Antibody design against a sigma-70 region 4 domain protein

A methionine stood out among the mostly charged and polar side chains of this largely helical site. It belonged to the target, an RNA polymerase sigma-70 region 4 domain-containing protein from Eubacteriales, and the binder was an antibody Fv. Every structure and outcome described here was predicted by computation, not measured.

Target sequence: MKRSTIKKAMENLRAARTQVDSIERSIQNIHSGYAKDSVKASSPNFPYTEHTVVVEGYTEGEHQRALADLEIKREHWMHQVRIAERVLNRVEPEMQDILRRYYENGQTMEEIGEALGYTKGRISQKIKVFFSESKD

Starting Fv: VH: QVQLQQPGAEVVKPGASVRLSCKASGYTFTDYYMNWVKQRPGQGLEWIGNINPFNGGTNHNEKFKSKATLTADTSSSTAYMQLSSLTSDDSAVYYCARNYVFMYYLAYWGQGTTLTVSS VL: DVQMTQSPASLSVSVGETVTITCRASENIYKNLAWYQQKQGKSPQLLVYAASKLAAGVPSRFSGSGSGTQYSLKINSLQSEDFGSYYCQHSFNNRLTFGSGTKLEIK

Co-folded model of the target and the binder:
Amino acid sequence: MKRSTIKKAMENLRAARTQVDSIERSIQNIHSGYAKDSVKASSPNFPYTEHTVVVEGYTEGEHQRALADLEIKREHWMHQVRIAERVLNRVEPEMQDILRRYYENGQTMEEIGEALGYTKGRISQKIKVFFSESKD
Amino acid sequence: QVQLQQPGAEVVKPGASVRLSCKASGYTFTDYYMNWVKQRPGQGLEWIGNINPFNGGTNHNEKFKSKATLTADTSSSTAYMQLSSLTSDDSAVYYCARNYVFMYYLAYWGQGTTLTVSS
Amino acid sequence: DVQMTQSPASLSVSVGETVTITCRASENIYKNLAWYQQKQGKSPQLLVYAASKLAAGVPSRFSGSGSGTQYSLKINSLQSEDFGSYYCQHSFNNRLTFGSGTKLEIK
Repeated sequence: MKRSTIKKAMENLRAARTQVDSIERSIQNIHSGYAKDSVKASSPNFPYTEHTVVVEGYTEGEHQRALADLEIKREHWMHQVRIAERVLNRVEPEMQDILRRYYENGQTMEEIGEALGYTKGRISQKIKVFFSESKD
Repeated sequence: QVQLQQPGAEVVKPGASVRLSCKASGYTFTDYYMNWVKQRPGQGLEWIGNINPFNGGTNHNEKFKSKATLTADTSSSTAYMQLSSLTSDDSAVYYCARNYVFMYYLAYWGQGTTLTVSS
Repeated sequence: DVQMTQSPASLSVSVGETVTITCRASENIYKNLAWYQQKQGKSPQLLVYAASKLAAGVPSRFSGSGSGTQYSLKINSLQSEDFGSYYCQHSFNNRLTFGSGTKLEIK
């Protein structure tokens, strides 16, 4: 397994997870009916014909298409997440803790060192060595 | 639509074991950890542990490590928690809950199973 | 492990009042904090995630704030349906910790 591929997956992990969670929230809003509160009715031309302004939201077909589009986007980002999580699940426990603190939680190397009993420099070295050990 | 289905109640005798179930639907079961939460009557929420259904890996609150065994059956999309050596302290509502992918926040909750341990 | 101190343990307030509930962490938790509401006899429901983001369907009278070790949930113009229990929750590395809870009762 190439360590440079792992490094890119870790760097992208926070963004990919954020996208998945945002998309899941959008899906949840559609199911709960918030889509019709957030979608303004088109301004139909009323004045001379019988017509109804649809103020209650999407037609059924529009609702299903919106969900399908969101599911496609969700799966795209979820694929990225699955790659990174498979890598993390194989990493030694201490190193996994360091990588999650740094790449997921946004802690600085100094903060990680204080939490785990290492100097900033030691944390930096552990991360650098981890990603430089490729093709073993 | 994400749904987590739990039996409403279980009644068991002291000293026995029980296996509580949580059937998931509306999402890819192996993509998300399943969490278990305990709440005794009139008390707060306690996280018991979780399971990664993809590989069976678990994390436990240390308080519950010997009490609770977490498993998952991917073919039925069902998570299980076995509670052993039951006492009256185990009488509680037990929830399953699924988090968002990145945000370890419990976005989806089962309705809970009320476990009664009575003689 | 991170210790979460939630206060107050209970509040007795009237409809229309503004309420603030606090949660303090023993170390910086980088806004990895959620708030849950639990009405009597019901499952908890996510209110706030990432310290300040409202979950789906949550009224705008709820707001979360904070950074570092100090976090708050504010309920403006309390409604009768807001009575119940509130919990903060921190998570790290697939482990979760709840605060002790705040019971919000009608005065």

Heavy and light chain residues carry the prefixes H: and L:, while target residues have none. Numbering is sequential along each chain and follows no antibody scheme.

At the start, H:D31 formed salt bridges with R74 and R82 beside the methionine, M78. The third heavy loop lay against R17, and the light chain reached R100, R101 and N105. Each round mutated the best design so far, called the parent sequence.

Round 1. The mutations were G to Y at position H:57, Y to L at H:100 and Y to R at H:104. The glycine had no steady contact, H:Y100 rested against D21, and H:Y104 hydrogen-bonded to R17, R100 and E104. The modelled interface improved, and the variant became the parent sequence. In a shifted pose, H:R104 formed salt bridges with E85 and E104, while H:Y57 and H:L100 made no steady contact. H:F102 gained a backbone hydrogen bond to R17 and packing against M78 and V81. Pairing with two glutamates may have outweighed the arginine's closeness to R17 and R100, though no mutation was tested alone.

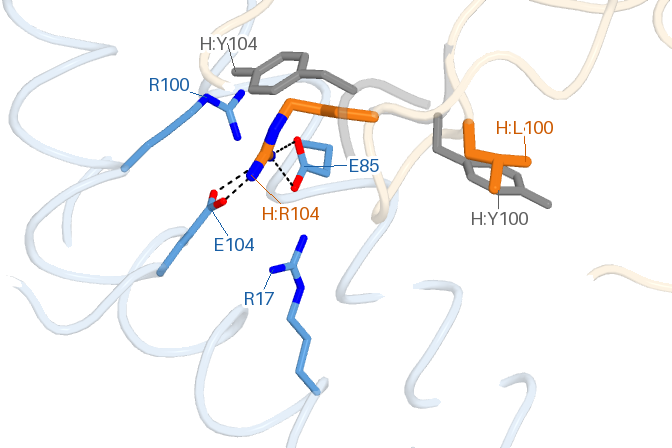
Y to R at H:104 and Y to L at H:100 near R17, E85, R100 and E104, with the old binder overlaid on the new pose, old side chains gray, new ones orange and target residues blue. The close-ups each come from a single predicted structure, whose polar contacts are dashed; a bond that most other predictions lack is treated as absent in the text.

Round 2. Y to F at position H:57 came with F to W at H:102 and N to H at L:93. H:Y57 had no steady partner, H:F102 met R17, M78 and V81, and L:N93 grazed Q96, D97 and R100. The variant scored level with the parent sequence, which was kept. H:F57 reached E92 and P93, H:W102 added E85, and L:H93 lay against D97 and R100. The pose shifted and L:F92 lost R100, so gains and losses may have cancelled.

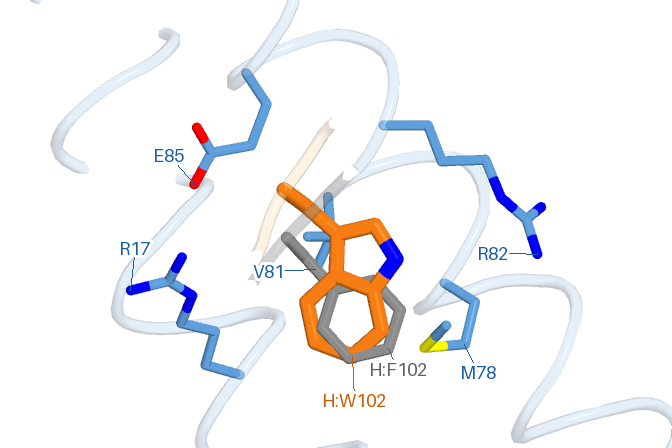
F to W at H:102, with R17, M78, V81, R82 and E85.

Round 3. Y to F at position H:57 was now combined with Y to R at L:30 and N to R at L:93. H:Y57 lacked steady contacts, L:Y30 leaned on N105 and Q107, and L:N93 brushed Q96, D97 and R100. The variant scored far below the parent sequence, with no reliable placement on the target. Since H:F57 had been tolerated in round 2, the arginines were likelier causes, perhaps through loss of the L:30 ring or repulsion from R100 and R101.

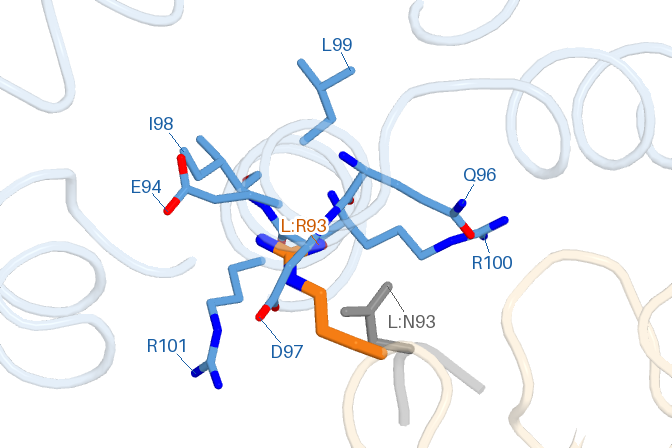
N to R at L:93, overlaid on the parent's pose beside Q96, D97, R100 and R101.

Round 4. The mutations were M to L at position H:103, F to L at L:92 and N to T at L:93. H:M103 only skimmed R17, L:F92 packed against R100, R101 and N105, and L:N93 lightly met Q96, D97 and R100. This combination scored above the parent sequence and replaced it. H:L103 still skimmed R17, L:L92 kept only N105, and L:T93 settled against D97. The pose shifted, bringing H:Y57 onto V91 and E92 and taking H:R104 away from R17. Less bulk in the light loop may have allowed this better seating.

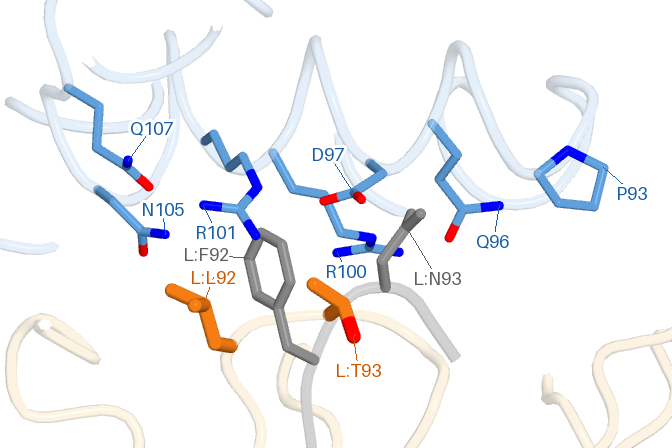
F to L at L:92 and N to T at L:93, with D97, R100, R101 and N105.

Round 5. Y to S at position H:33 accompanied F to L at H:102 and R to D at H:104. H:Y33 rested on N89, H:F102 met R17, M78 and E85, and H:R104 lay against R100 while pairing with E104. The modelled interface deteriorated, so the parent sequence stayed. In a shifted pose, H:S33 hardly reached N89, H:L102 made a backbone hydrogen bond to R100, and H:D104 found no steady partner. L:E27 also lost its salt bridge with R101. Reversing a charge beside E104 plausibly contributed, as did shortening H:33.

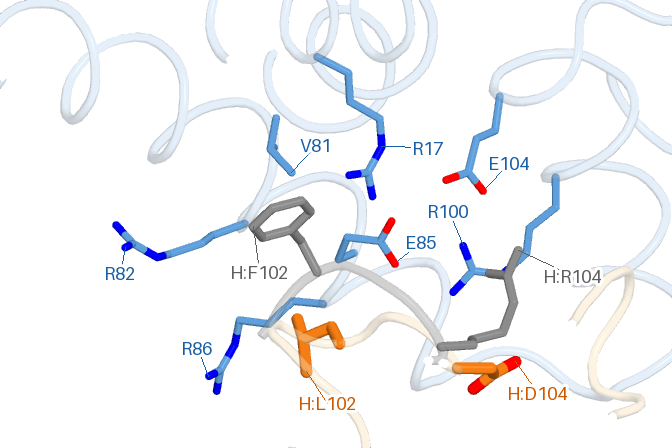
F to L at H:102 and R to D at H:104, with R17, E85, R100 and E104.

Round 6. The mutations were D to T at position H:31, F to M at H:54 and Y to T at H:57. H:D31 grazed R86 and N89, H:F54 lay on R90, and H:Y57 covered V91, E92 and P93. The score fell far below that of the parent sequence, and no dependable pose emerged. Removing both rings may have deprived the second heavy loop of its broad packing surface.

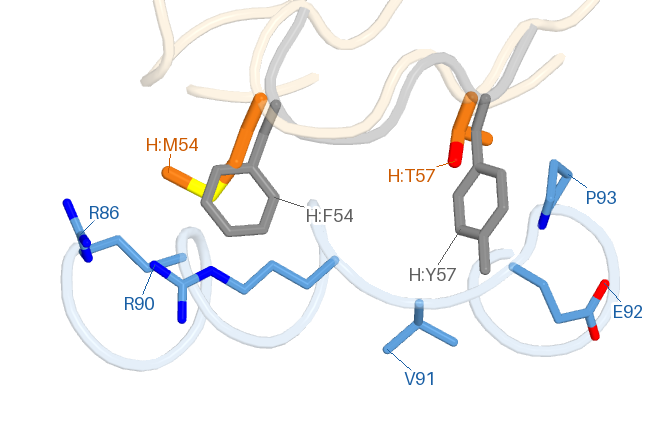
Y to T at H:57 and F to M at H:54, overlaid on the parent's pose near R90, V91, E92 and P93.

Round 7. Y to R at position H:33 was paired with N to T at H:59, replacing residues that touched N89 and P93, respectively. The modelled interface deteriorated sharply, leaving the binder's placement uncertain. A flexible cation may have been a poor substitute for a ring near the target's own arginines, although the threonine could also have contributed.

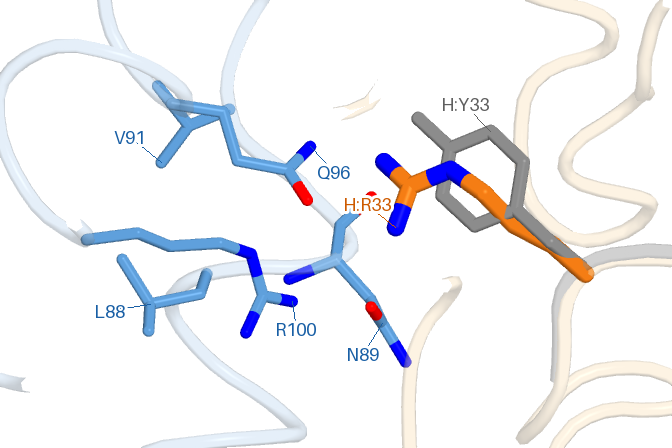
Y to R at H:33, overlaid on the parent's pose near N89, Q96 and R100.

Round 8. The mutations were Y to F at position H:33 and Y to N at H:57. The first tyrosine lay against N89, the second across V91, E92 and P93. The pair scored far below the parent sequence and gave no trustworthy pose. Phenylalanine lacks tyrosine's hydroxyl and asparagine lacks its broad face, and either loss could have mattered.

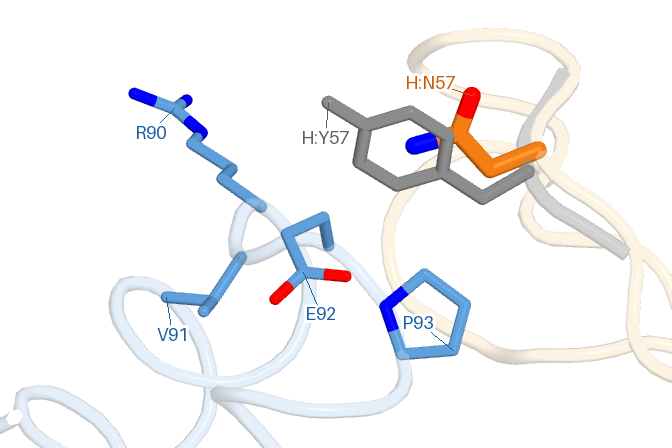
Y to N at H:57, overlaid on the parent's pose beside R90, V91, E92 and P93.

Round 9. Y to S at position H:57 joined F to S at H:102 and L to R at H:103. H:Y57 covered V91 to P93, H:F102 met R17, M78 and E85, and H:L103 skimmed R17. A large deterioration of the modelled interface followed. H:S57 kept only P93, H:S102 lost M78, and H:R103 brought positive charge close to R17. H:D31 gained a salt bridge with R90, but H:R104 lost its own with E104. Repulsion and reduced packing at H:57 were plausible causes.

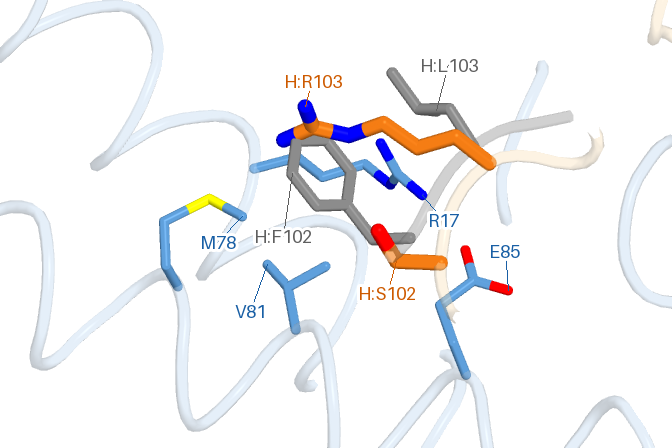
F to S at H:102 and L to R at H:103, with R17, M78, V81 and E85.

Round 10. The mutations were Y to V at position L:30, N to K at L:32 and N to K at L:94. L:Y30 rested against N105 and Q107, L:N32 hydrogen-bonded to N105, and L:N94 brushed Q96. The variant scored far below the parent sequence and could not be placed with confidence. It had altered two partners of N105 and added positive charge near a stretch bearing R100 and R101, possibly a double cost.

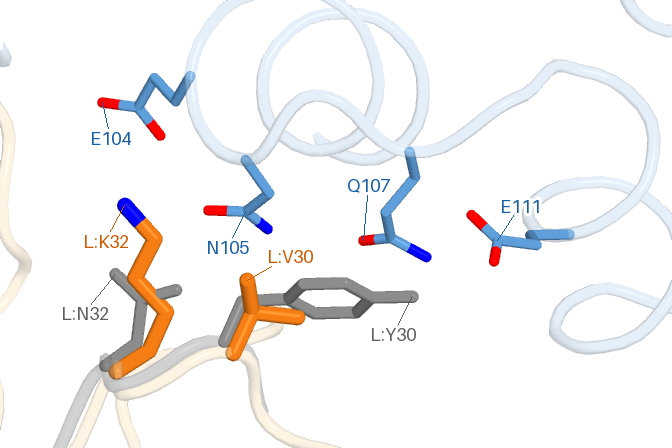
Y to V at L:30 and N to K at L:32, overlaid on the parent's pose near E104, N105, Q107 and E111.

Round 11. D to Q at position H:31 came with N to L at H:52 and Y to S at L:30. H:D31 grazed R86 and N89, H:N52 hydrogen-bonded to the N89 backbone, and L:Y30 leaned on N105 and Q107. The modelled interface deteriorated severely, with no credible pose. Leucine's side chain cannot hydrogen-bond and serine offers little packing surface, so both chains may have lost a foothold.

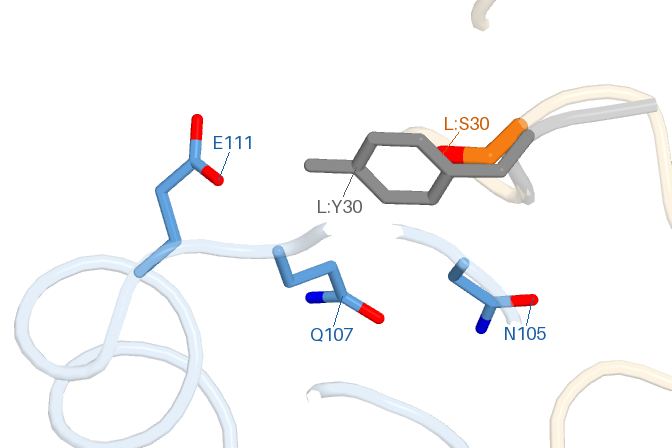
Y to S at L:30, overlaid on the parent's pose beside N105, Q107 and E111.

Round 12. The mutations were N to K at position H:52, Y to Q at H:57 and R to T at H:104. The old residues bonded to the N89 backbone, covered V91 to P93, and paired with E104 beside R100, respectively. This variant scored far below the parent sequence. It adopted a different pose, in which H:K52 formed a salt bridge with E85, H:Q57 brushed N89 and Q96, and H:T104 had no steady contact. The new charge pair apparently could not replace the lost interactions.

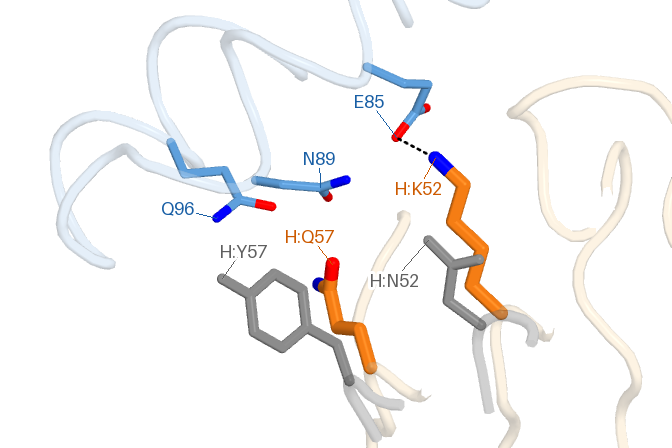
Y to Q at H:57 and N to K at H:52 near E85, N89 and Q96, with the old binder overlaid on the new pose.

Round 13. Y to Q at position H:33 was paired with Y to W at H:57, replacing the rings on N89 and on V91 to P93. The modelled interface deteriorated greatly. As the pose shifted, H:Q33 scarcely reached N89 and H:W57 moved onto N89, R90 and V91. A larger ring at H:57 did not appear to compensate for losing the one at H:33, and may itself have fitted poorly.

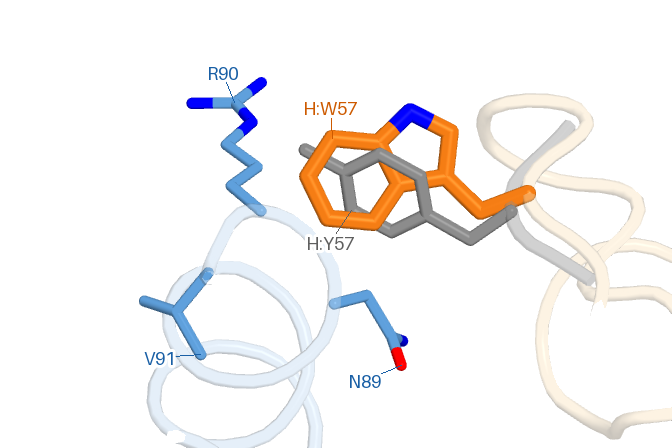
Y to W at H:57 near N89, R90 and V91, with the old binder overlaid on the new pose.

Round 14. The mutations were Y to F at position H:33, F to I at H:54 and K to Y at L:53. H:Y33 lay on N89, H:F54 lay on R90, and L:K53 formed salt bridges with D21 and E24. The result scored far below the parent sequence, without a reliable pose. Sharing H:F33 with round 8 raised suspicion about the missing hydroxyl, but the other losses could equally have been responsible.

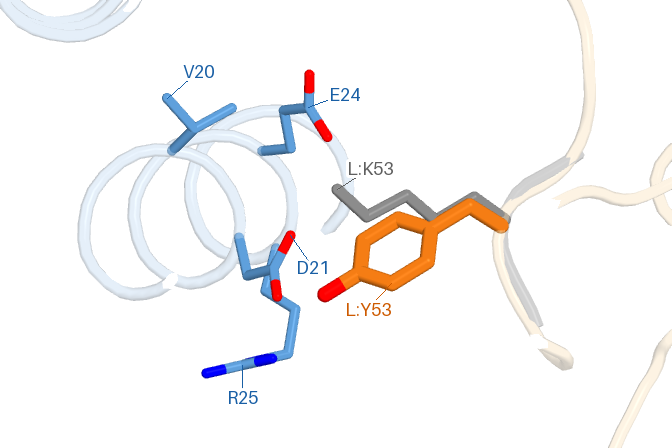
K to Y at L:53, overlaid on the parent's pose near V20, D21, E24 and R25.

Round 15. K to Y at position L:53 was combined with L to V at H:103 and T to S at L:93. L:K53 paired with D21 and E24, H:L103 skimmed R17, and L:T93 rested on D97. The variant scored below the parent sequence, which was retained. L:Y53 packed against and hydrogen-bonded to D21, L:S93 kept D97, and H:V103 grazed E85, N89 and R100. The third heavy loop gained some packing but lost its backbone bond to R17, and L:E27 lost R101. Giving up salt bridges probably cost more than the packing returned.

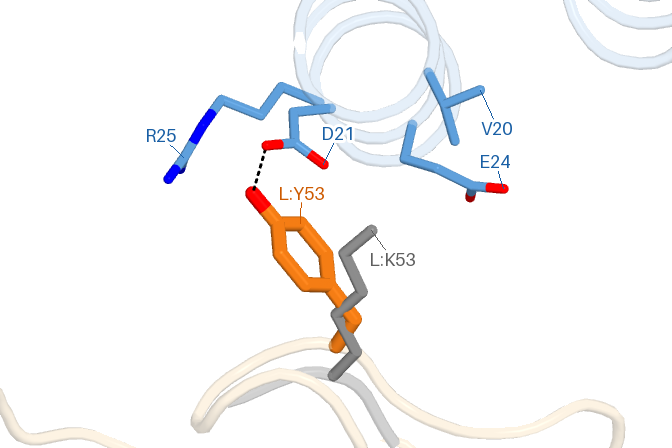
K to Y at L:53, with V20, D21, E24 and R25.

Round 16. The mutations were F to A at position H:102 and N to S at L:94. H:F102 packed against M78 and E85 with its backbone bonded to R17, while L:N94 brushed Q96. The modelled interface improved, making this the new parent sequence. H:A102 kept the backbone bond, and L:S94 lay against R100. In the shifted pose, H:D31 met M78 and paired with R82, and H:Y32 hydrogen-bonded to E24. H:N52, H:F54 and H:Y57 lost their contacts with the N89 backbone, R90 and V91, respectively. Removing the ring may have let the first heavy loop approach M78, although the serine's share was unresolved.

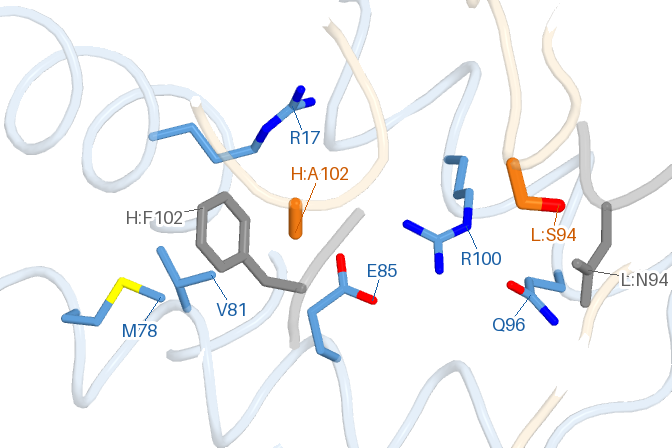
F to A at H:102 and N to S at L:94, with R17, M78, E85, Q96 and R100.

Round 17. L to E at position H:100 accompanied A to D at H:107 and K to G at L:31. H:L100 grazed D21, and the other two had no steady contacts. The modelled interface deteriorated, and the parent sequence stood. H:E100 formed a salt bridge with R82, while H:D107 and L:G31 found no steady partners. The pose shifted, moving H:D31 from M78 and R82 to R86 and breaking the bond between H:Y32 and E24. The glutamate may have competed with H:D31 for R82, a loss that new contacts at N89 and R90 did not offset.

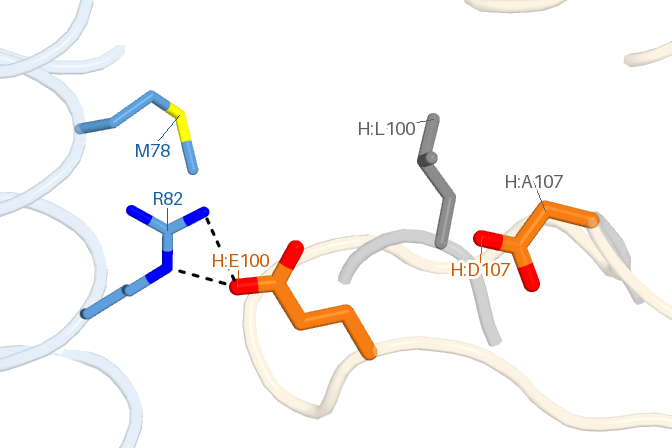
L to E at H:100 and A to D at H:107 near M78 and R82, with the old binder overlaid on the new pose.

The best design came from round 16 and also carried the mutations of rounds 1 and 4. It scored far above the start, and its predicted interface was moderately confident.

Final Fv: VH: QVQLQQPGAEVVKPGASVRLSCKASGYTFTDYYMNWVKQRPGQGLEWIGNINPFNGYTNHNEKFKSKATLTADTSSSTAYMQLSSLTSDDSAVYYCARNLVALRYLAYWGQGTTLTVSS VL: DVQMTQSPASLSVSVGETVTITCRASENIYKNLAWYQQKQGKSPQLLVYAASKLAAGVPSRFSGSGSGTQYSLKINSLQSEDFGSYYCQHSLTSRLTFGSGTKLEIK

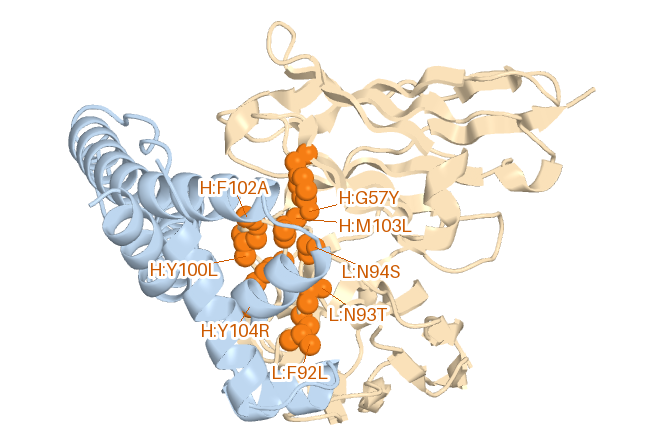
The whole final complex, with the target pale blue, the binder pale orange and side chains that differ from the start as orange spheres.

The predictions favored polar side chains and tyrosines against this target, though mutations always came in groups and no single preference was isolated. In the final model, N89 drew hydrogen bonds from H:Y33, H:N52 and H:N55 and packing from H:Y57, which also bonded to Q96. H:F54 lay on R86, an acid at H:31 paired with R82, and H:Y32 bonded to E24 and R74. R17 took packing from H:V101 and a backbone bond from H:102, where alanine sufficed. Arginine at H:104 arrived with an improvement but ended near R17 without its salt bridges, leaving its final role unexplained.

On the light chain, the predictions favored a ring at L:30 against Q107 and E111, an acid at L:27 for R101, leucine at L:92 against N105, and small polar residues at L:93 and L:94. They disfavored combinations that replaced H:Y33, L:Y30 or L:K53, removed the ring at H:57, put positive charge at H:103, L:93 or L:94, or gained a salt bridge while displacing established contacts.